# Redesigning a minibinder for a DUF2345 protein

The target is a DUF2345 domain-containing protein from Betaproteobacteria.

Target sequence: QNAGIKLFAGKGKVEIQAQSDSIEVTAQKSVKLLSATETIEIAADQEILLTSGGAYIRLKGGAIEIHAPGKIDVKGASHAFSGPASMGYPLPALPTSTHAAAMQYRYHDDEPVQGAKYVATLPDGSTREGVLDSQGRMHLEDVPAGAIKVELGPDARPYARKDTTSNPDYKGERLSEADIDSIINKHGGA

Starting binder: VSDFPDSERSVLILKIPKQKEIKSVTLFNDDGEKVAEIIVPPDSDDQVYVFRFKGGELVSVERR

Folding the sequences together gives this model.
Amino acid sequence: QNAGIKLFAGKGKVEIQAQSDSIEVTAQKSVKLLSATETIEIAADQEILLTSGGAYIRLKGGAIEIHAPGKIDVKGASHAFSGPASMGYPLPALPTSTHAAAMQYRYHDDEPVQGAKYVATLPDGSTREGVLDSQGRMHLEDVPAGAIKVELGPDARPYARKDTTSNPDYKGERLSEADIDSIINKHGGA
Amino acid sequence: VSDFPDSERSVLILKIPKQKEIKSVTLFNDDGEKVAEIIVPPDSDDQVYVFRFKGGELVSVERR
């Protein structure tokens, strides 16, 4: 019956992310946030609201509201009020769901198609460009979930097949559509 | 680790320009494992292939 959940990291950090939606923390009793030796940082792009019993502290739009139906008690060794100041706080850019896209492009004889251009259009509409490497590969990191379009350019190989014209017995053979369809269908059903 | 539950889907639309040679395209997952391979025939027109994935596994390949 006493089935709690514990999260521990003996080394390294514990990281919690909701990449496309909220994190909600609710307790019937207490919620405690404690940093024994360093800091607690709380930052939000739009608003921070702390409220209890009708009182609140709200940070929003570059302003701070401190409001209570009862007494606001301010005690300290001294109090200073001065003109405006601000601080930039870089919030992390969280991926909503990311993948890598990698492919290799080769000629029939397994030689890599190196140097061909590619243009990738990512789900957010942005583009990435490059050329296939010496192994005929491209690799895209941090690709959002969704549809990716990759357009390949023409081959950069200055010389088609070196043995095509130097072989008197060359018969130049192309795979039939049926052969190609068989290969595609065999793998496409996986 | 980039393995997520089955609910995640991805689509790759690959456009290959017209060409006179047979080629192949191999797709790899985040772990460097082959997840798809096709043979690209010679064709006087551009070719467009649509690969659909679910949970990192190839579900279908369609030529348009």

Every structure here is a computed model of the two proteins together, so the binding outcomes are predictions rather than measurements.

## Round 1: S24I + G55N

With S24I + G55N, the modelled interface improves. The binder's Ser24 holds target Arg106 through a backbone hydrogen bond. Isoleucine keeps that bond and adds a branched, nonpolar side chain against target Tyr107 and His108. Binder position 55 makes no lasting contact, so Ile24 is the likelier contributor, although nearby salt bridges also rearrange. This design becomes the current lead.

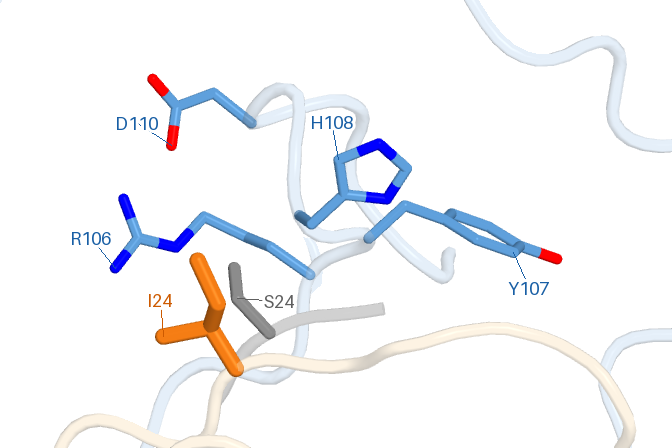
S24I beside target Arg106, Tyr107 and His108, with the old side chain gray, the new one orange and target residues blue. These views use one predicted model apiece and draw its polar contacts as dashes; a bond that most other predictions lack is treated as absent in the text.

## Round 2: V1N + D3S + P5F

Adding V1N + D3S + P5F improves the modelled interface. None of the replaced residues engages the target steadily. Now binder Asn1 hydrogen-bonds to target Thr98, and binder Phe5 rests on target Ala101, while the new serine makes only glancing contact. The binder's Ser2 and Phe4 also gain backbone bonds to target Ala100, suggesting that the whole N-terminus has settled into place. All three changes carry forward.

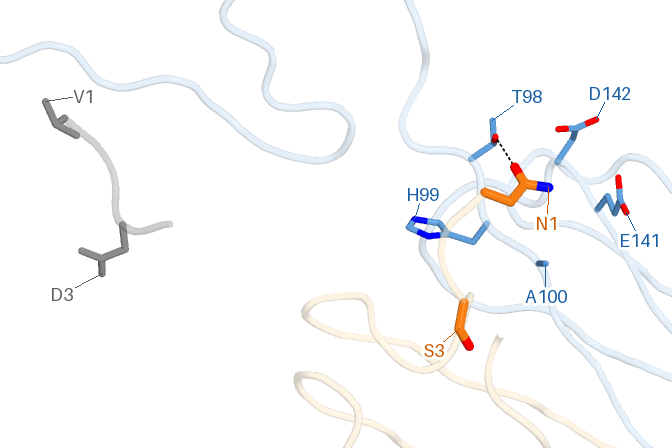
V1N and D3S near target Thr98, His99 and Ala100, with the old binder laid onto the new pose.

## Round 3: S10A + D30L + E57V

S10A + D30L + E57V follows, and the modelled interface improves. The changed residues' own contacts hardly explain why: binder Ala10 grazes target Gly146 as serine did, binder Leu30 brushes target Ala100 and His139, and position 57 stays unengaged. The benefit may be indirect, since binder Asn1 gains a bond to the backbone of target Asp142 and binder Leu12 reaches target Met103. These changes join the current lead.

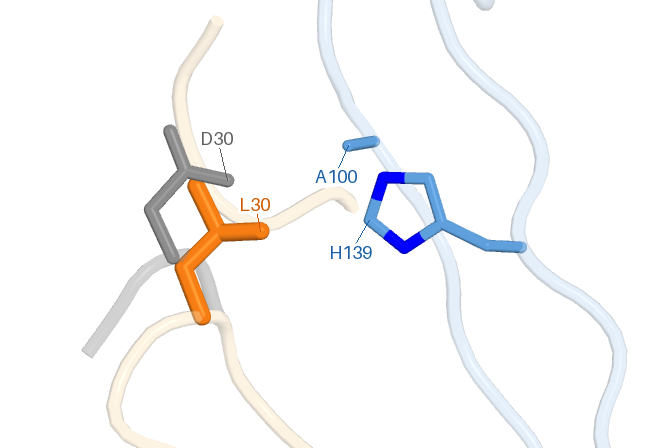
D30L beside target Ala100 and His139.

## Round 4: V25I + L27I + E37L

Under V25I + L27I + E37L, the modelled interface deteriorates sharply. Leucine at binder position 37 cannot replace glutamate's salt bridge to target Arg106. Binder Ile27, branched closer to the backbone than leucine, loses most of the contact with target Met103, while binder Ile25 still meets target Tyr105. Either loss could contribute, and the binder shifts position too. The current lead stays.

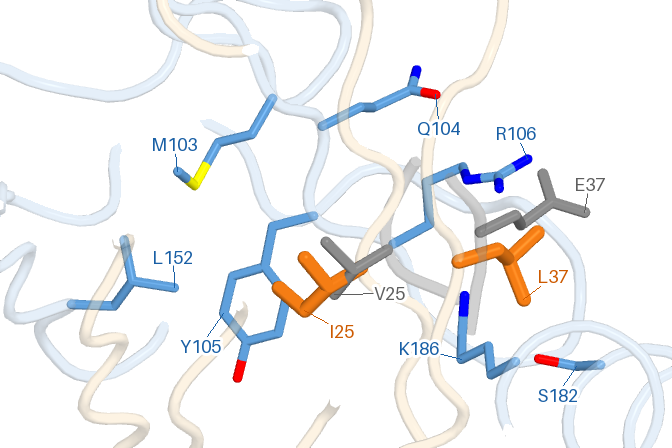
V25I and E37L with target Tyr105, Arg106, Ser182 and Lys186.

## Round 5: F4Y + K34N + E37V

F4Y + K34N + E37V makes the modelled interface deteriorate severely, and the set is dropped. The variant has no reliable placement, so only the old contacts offer clues. Binder Phe4 sits in a largely nonpolar patch including target Ala101, Val143 and Ile148, where an added hydroxyl may fit poorly. Valine at binder position 37 also removes the charge that pairs with target Arg106.

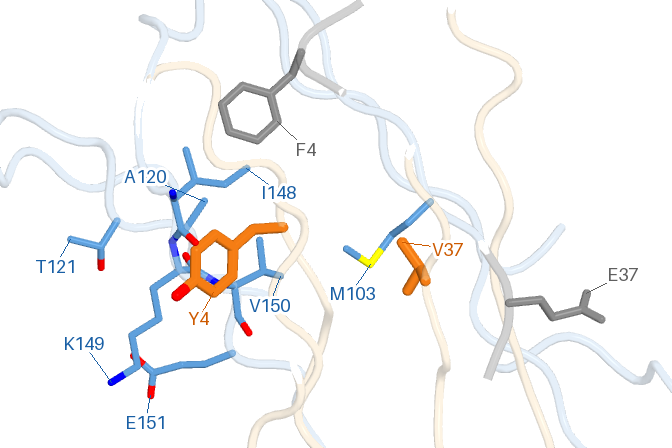
F4Y and E37V laid onto the earlier pose, with target Met103, Ile148 and Val150.

## Round 6: L12F + K23G + S44D

After L12F + K23G + S44D, the modelled interface is about the same, so the current lead is kept. Binder Phe12 covers target Met103, Ile148 and Val150, just as leucine does. Glycine at binder position 23 gives up lysine's close contact with target Tyr105, Arg106, Tyr107 and Val113. That contact may be dispensable, or gains elsewhere may offset it.

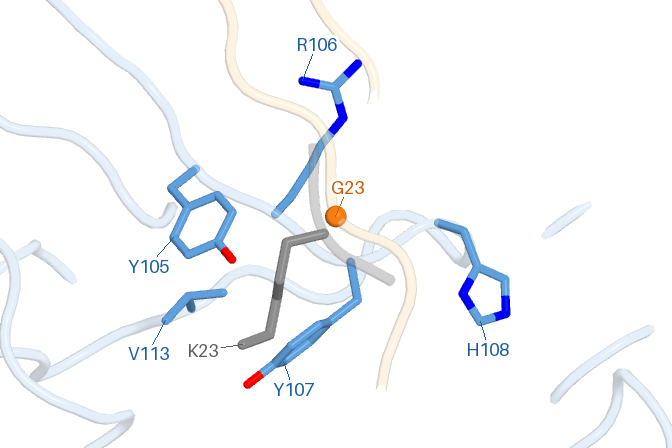
K23G beside target Tyr105, Arg106, Tyr107 and Val113.

## Round 7: F5Y + I24K

F5Y + I24K leaves the modelled interface essentially unchanged. Binder Tyr5 stays on target Ala101 and adds a hydrogen bond to the backbone of target Ala102. Binder Lys24 trades contact with target His108 for a salt bridge to target Asp110, but sits near the positive charge of target Arg106. Attraction and repulsion may roughly cancel. Neither change is adopted.

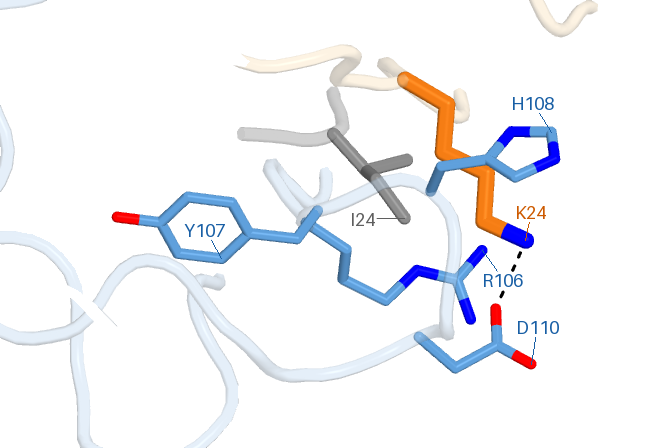
I24K among target Arg106, His108 and Asp110.

## Round 8: R9I + L12A + I39V

With R9I + L12A + I39V, the modelled interface deteriorates. Binder Leu12 spans target Met103, Ile148 and Val150, whereas alanine only just reaches Ile148. Losing that hydrophobic cover is the likeliest cause, since binder position 9 remains marginal and binder Val39 actually gains contact with target Ile183. The current lead stands.

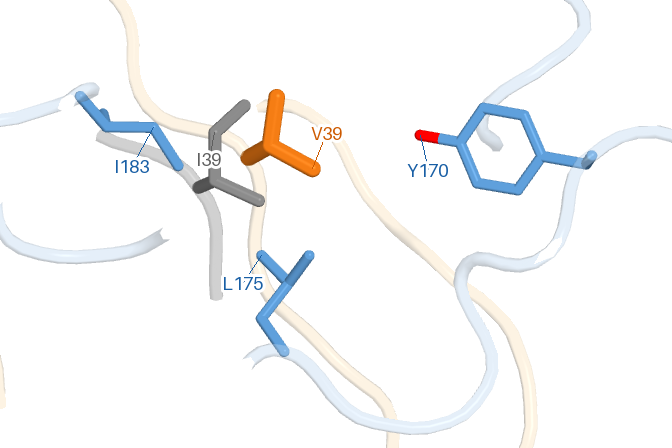
I39V near target Tyr170, Leu175 and Ile183.

## Round 9: S3Q + Q19L + I22Y

Introducing S3Q + Q19L + I22Y causes the modelled interface to deteriorate. Leucine lacks the amide that lets binder Gln19 hydrogen-bond to target Tyr105. Binder Tyr22 keeps the backbone bond to target His108 but loses isoleucine's snug fit against it. Both losses may matter, as may an accompanying shift of the binder. The changes are discarded.

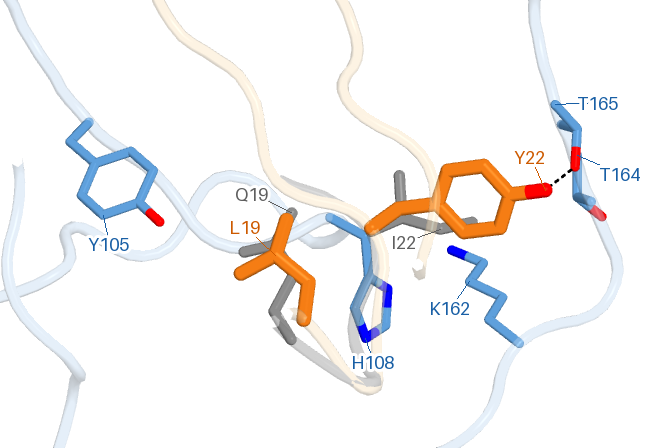
I22Y and Q19L near target Tyr105 and His108, with the old binder laid onto the new pose.

## Round 10: N1M + S3E + K15N

When N1M + S3E + K15N is applied, the modelled interface deteriorates greatly. Binder Asn1 hydrogen-bonds to target Thr98 and Asp142, while methionine merely skims Thr98. Binder Asn15 preserves lysine's backbone bonds to target Val150 and Leu152, and binder Glu3 remains peripheral. The lost amide is a plausible cause, though the more negative charge could also count. The current lead is retained.

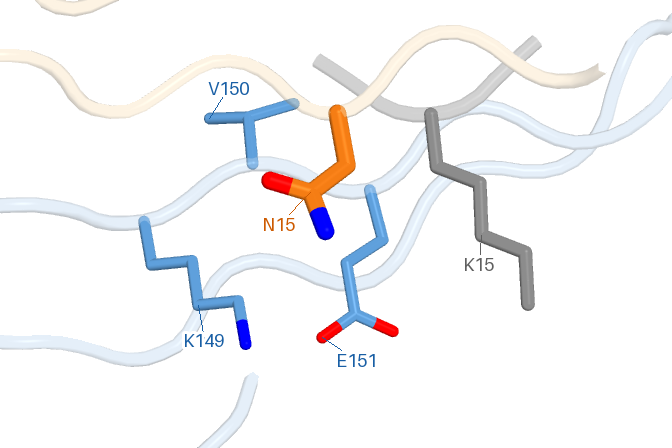
K15N beside target Lys149, Val150 and Glu151.

## Round 11: V25H + T26N

V25H + T26N is next, and the modelled interface deteriorates drastically, leaving no trustworthy binding arrangement. In the current lead, which stays, binder Val25 lies against target Tyr105, and binder Thr26 hydrogen-bonds to target Gln104 and Arg106. Valine and threonine are both beta-branched and favor strands, so replacing them may unsettle the backbone pairing here.

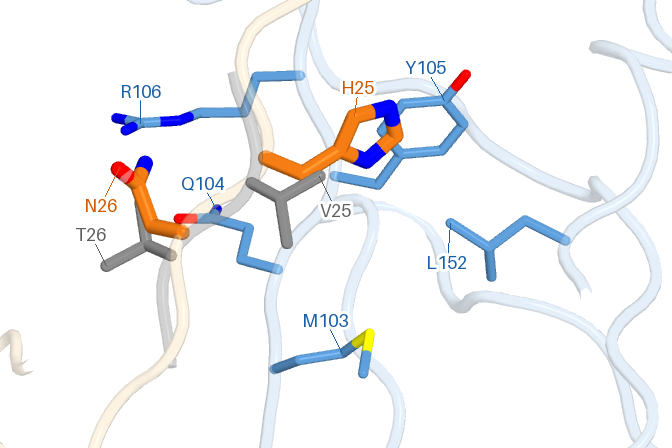
V25H and T26N laid onto the earlier pose, beside target Gln104, Tyr105 and Arg106.

## Round 12: A10Y + E21K

With A10Y + E21K, the modelled interface deteriorates markedly. Binder Tyr10 gains contacts with target Ser97, His99 and Ala145, but binder Asn1 loses its hold on target His99, Ala100 and Asp142. The large ring may be displacing the N-terminus. Binder Lys21 still meets target Tyr107 and Tyr159, though its reversed charge could carry a cost. Neither change is kept.

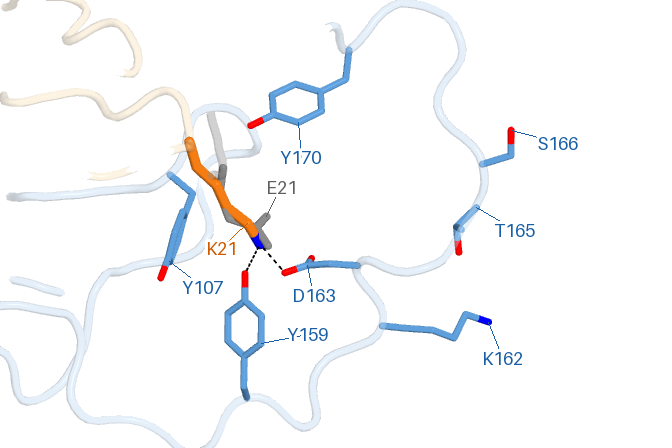
E21K near target Tyr107, Tyr159 and Lys162.

## Round 13: F5L + F28W

F5L + F28W makes the modelled interface deteriorate steeply. Leucine at binder position 5 loses the ring's contact with target Ala101. Binder Trp28 keeps its backbone bond, but no longer lies along target Ala102, Met103 and Gln104 as phenylalanine does. Both replacements are hydrophobic, which suggests that shape matters here. The current lead holds.

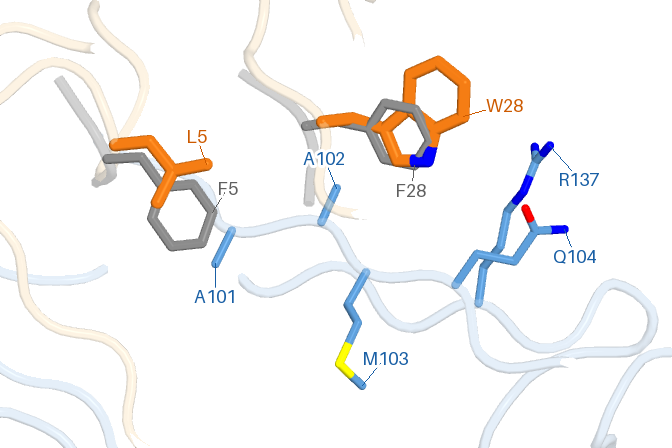
F28W and F5L beside target Ala101, Ala102, Met103 and Gln104.

## Round 14: N1Q + S7G

Following N1Q + S7G, the modelled interface holds roughly steady. Like asparagine, binder Gln1 nestles against target His99 and Ala100, and it hydrogen-bonds to target Asp142 and the His99 backbone. Either amide appears to serve. Glycine at binder position 7 gives up only a faint contact with target His99. The current lead is not replaced.

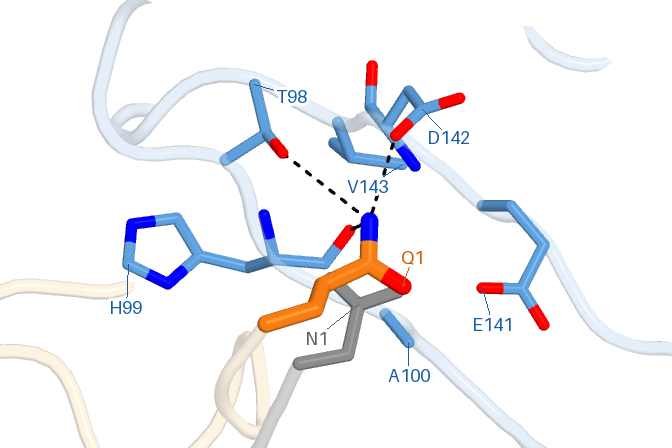
N1Q among target Thr98, His99, Ala100 and Asp142.

## Round 15: I24F + V25D + I39V

Under I24F + V25D + I39V, the modelled interface deteriorates severely, and the set is rejected. The binder cannot be placed with confidence. Aspartate would put a charge where binder Val25 meets the ring of target Tyr105, and it is a poor strand former. That makes it a reasonable suspect, although the bulkier binder Phe24 and shorter Val39 cannot be excluded.

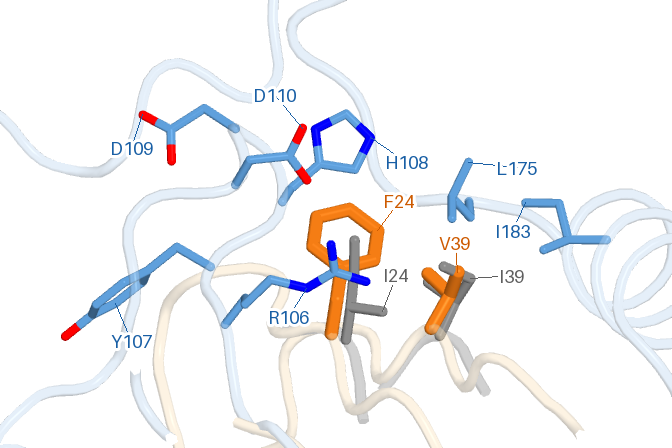
I24F and I39V laid onto the earlier pose, with target Arg106, His108, Leu175 and Ile183.

## Round 16: N1L + L12W + P17Y

N1L + L12W + P17Y causes the modelled interface to deteriorate. Binder Leu1 touches target Thr98 and His99 but lacks asparagine's hydrogen bonds. Binder Trp12 reaches target Ala101 at the expense of Ile148, perhaps because it is too large. Binder Tyr17 gains a backbone bond to target Leu152, one that proline could not donate, but apparently not enough to compensate. The current lead remains.

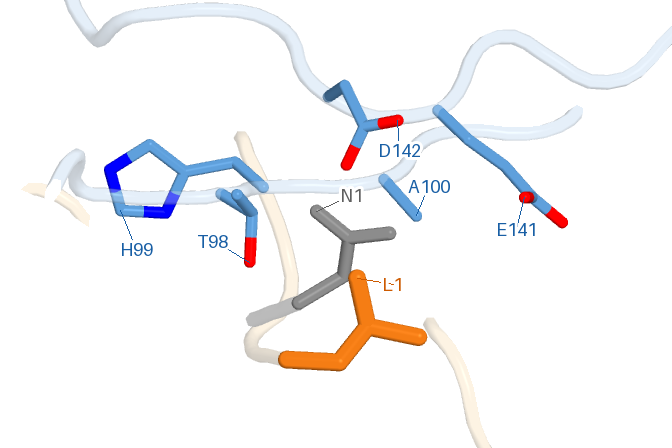
N1L near target Thr98, His99 and Asp142.

## Round 17: F4M + I16E + L58D

With F4M + I16E + L58D, the modelled interface deteriorates heavily, and no dependable complex emerges. Methionine removes the ring that binder Phe4 sets among target Ala101, Val143 and Ile148. Glutamate brings charge to where binder Ile16 meets target Tyr105. Binder Leu58 has no lasting target contact, so any harm from aspartate may come through the binder's own fold. The set is dropped.

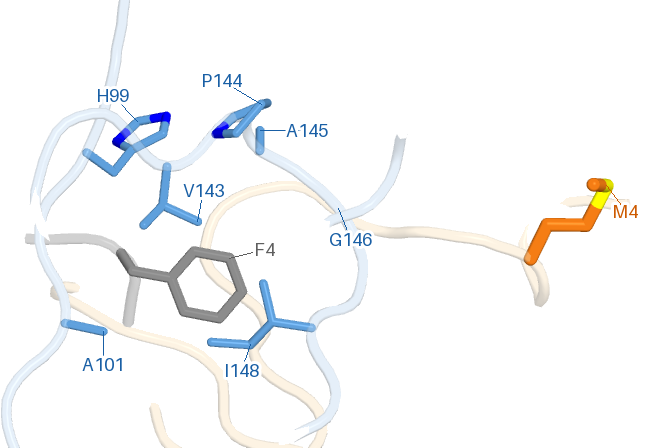
F4M laid onto the earlier pose, among target His99, Ala101, Val143 and Ile148.

## The final design

The best design comes from round 3 and carries V1N + D3S + P5F + S10A + S24I + D30L + G55N + E57V. Its modelled interface is greatly improved over the start and is predicted with confidence.

Final binder: NSSFFDSERAVLILKIPKQKEIKIVTLFNLDGEKVAEIIVPPDSDDQVYVFRFKNGVLVSVERR

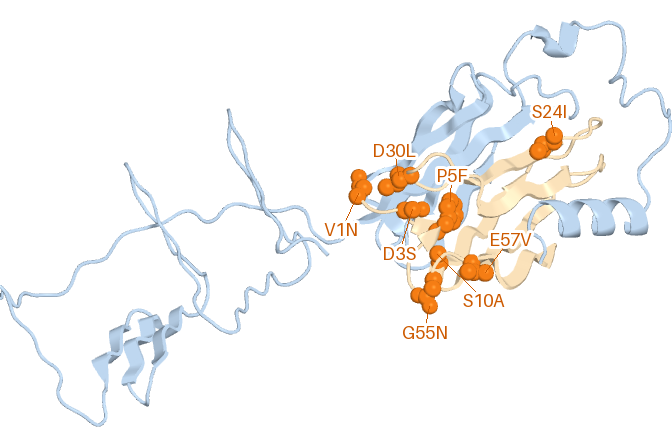
The final complex, with the target pale blue, the binder pale orange and side chains that differ from the start as orange spheres.

## What this target wants

The predictions favor a binder that pairs its backbone along two stretches of the target. Binder residues 11, 13 and 15 follow target Gly146 to Leu152, while binder residues 22, 24, 26 and 28 follow target His108 back to Ala102. Binder Ser2 and Phe4 extend the pairing to target Thr98 and Ala100.

Because changes always come in groups, the side-chain preferences are inferences. At the binder's N-terminus, the models favor an amide at position 1, phenylalanine at 4, and phenylalanine or tyrosine at 5. Along its strands, they favor leucine or phenylalanine at 12, isoleucine or lysine at 24, and an intact run of Val25, Thr26, Leu27 and Phe28. They also favor keeping binder Ile16 and Gln19 against target Tyr105, and binder Glu37 opposite target Arg106.

The predictions argue against a nonpolar side chain at binder position 1 or 37, a tiny or oversized one at 12, a large ring at 10, and a negative charge at 16 or 25.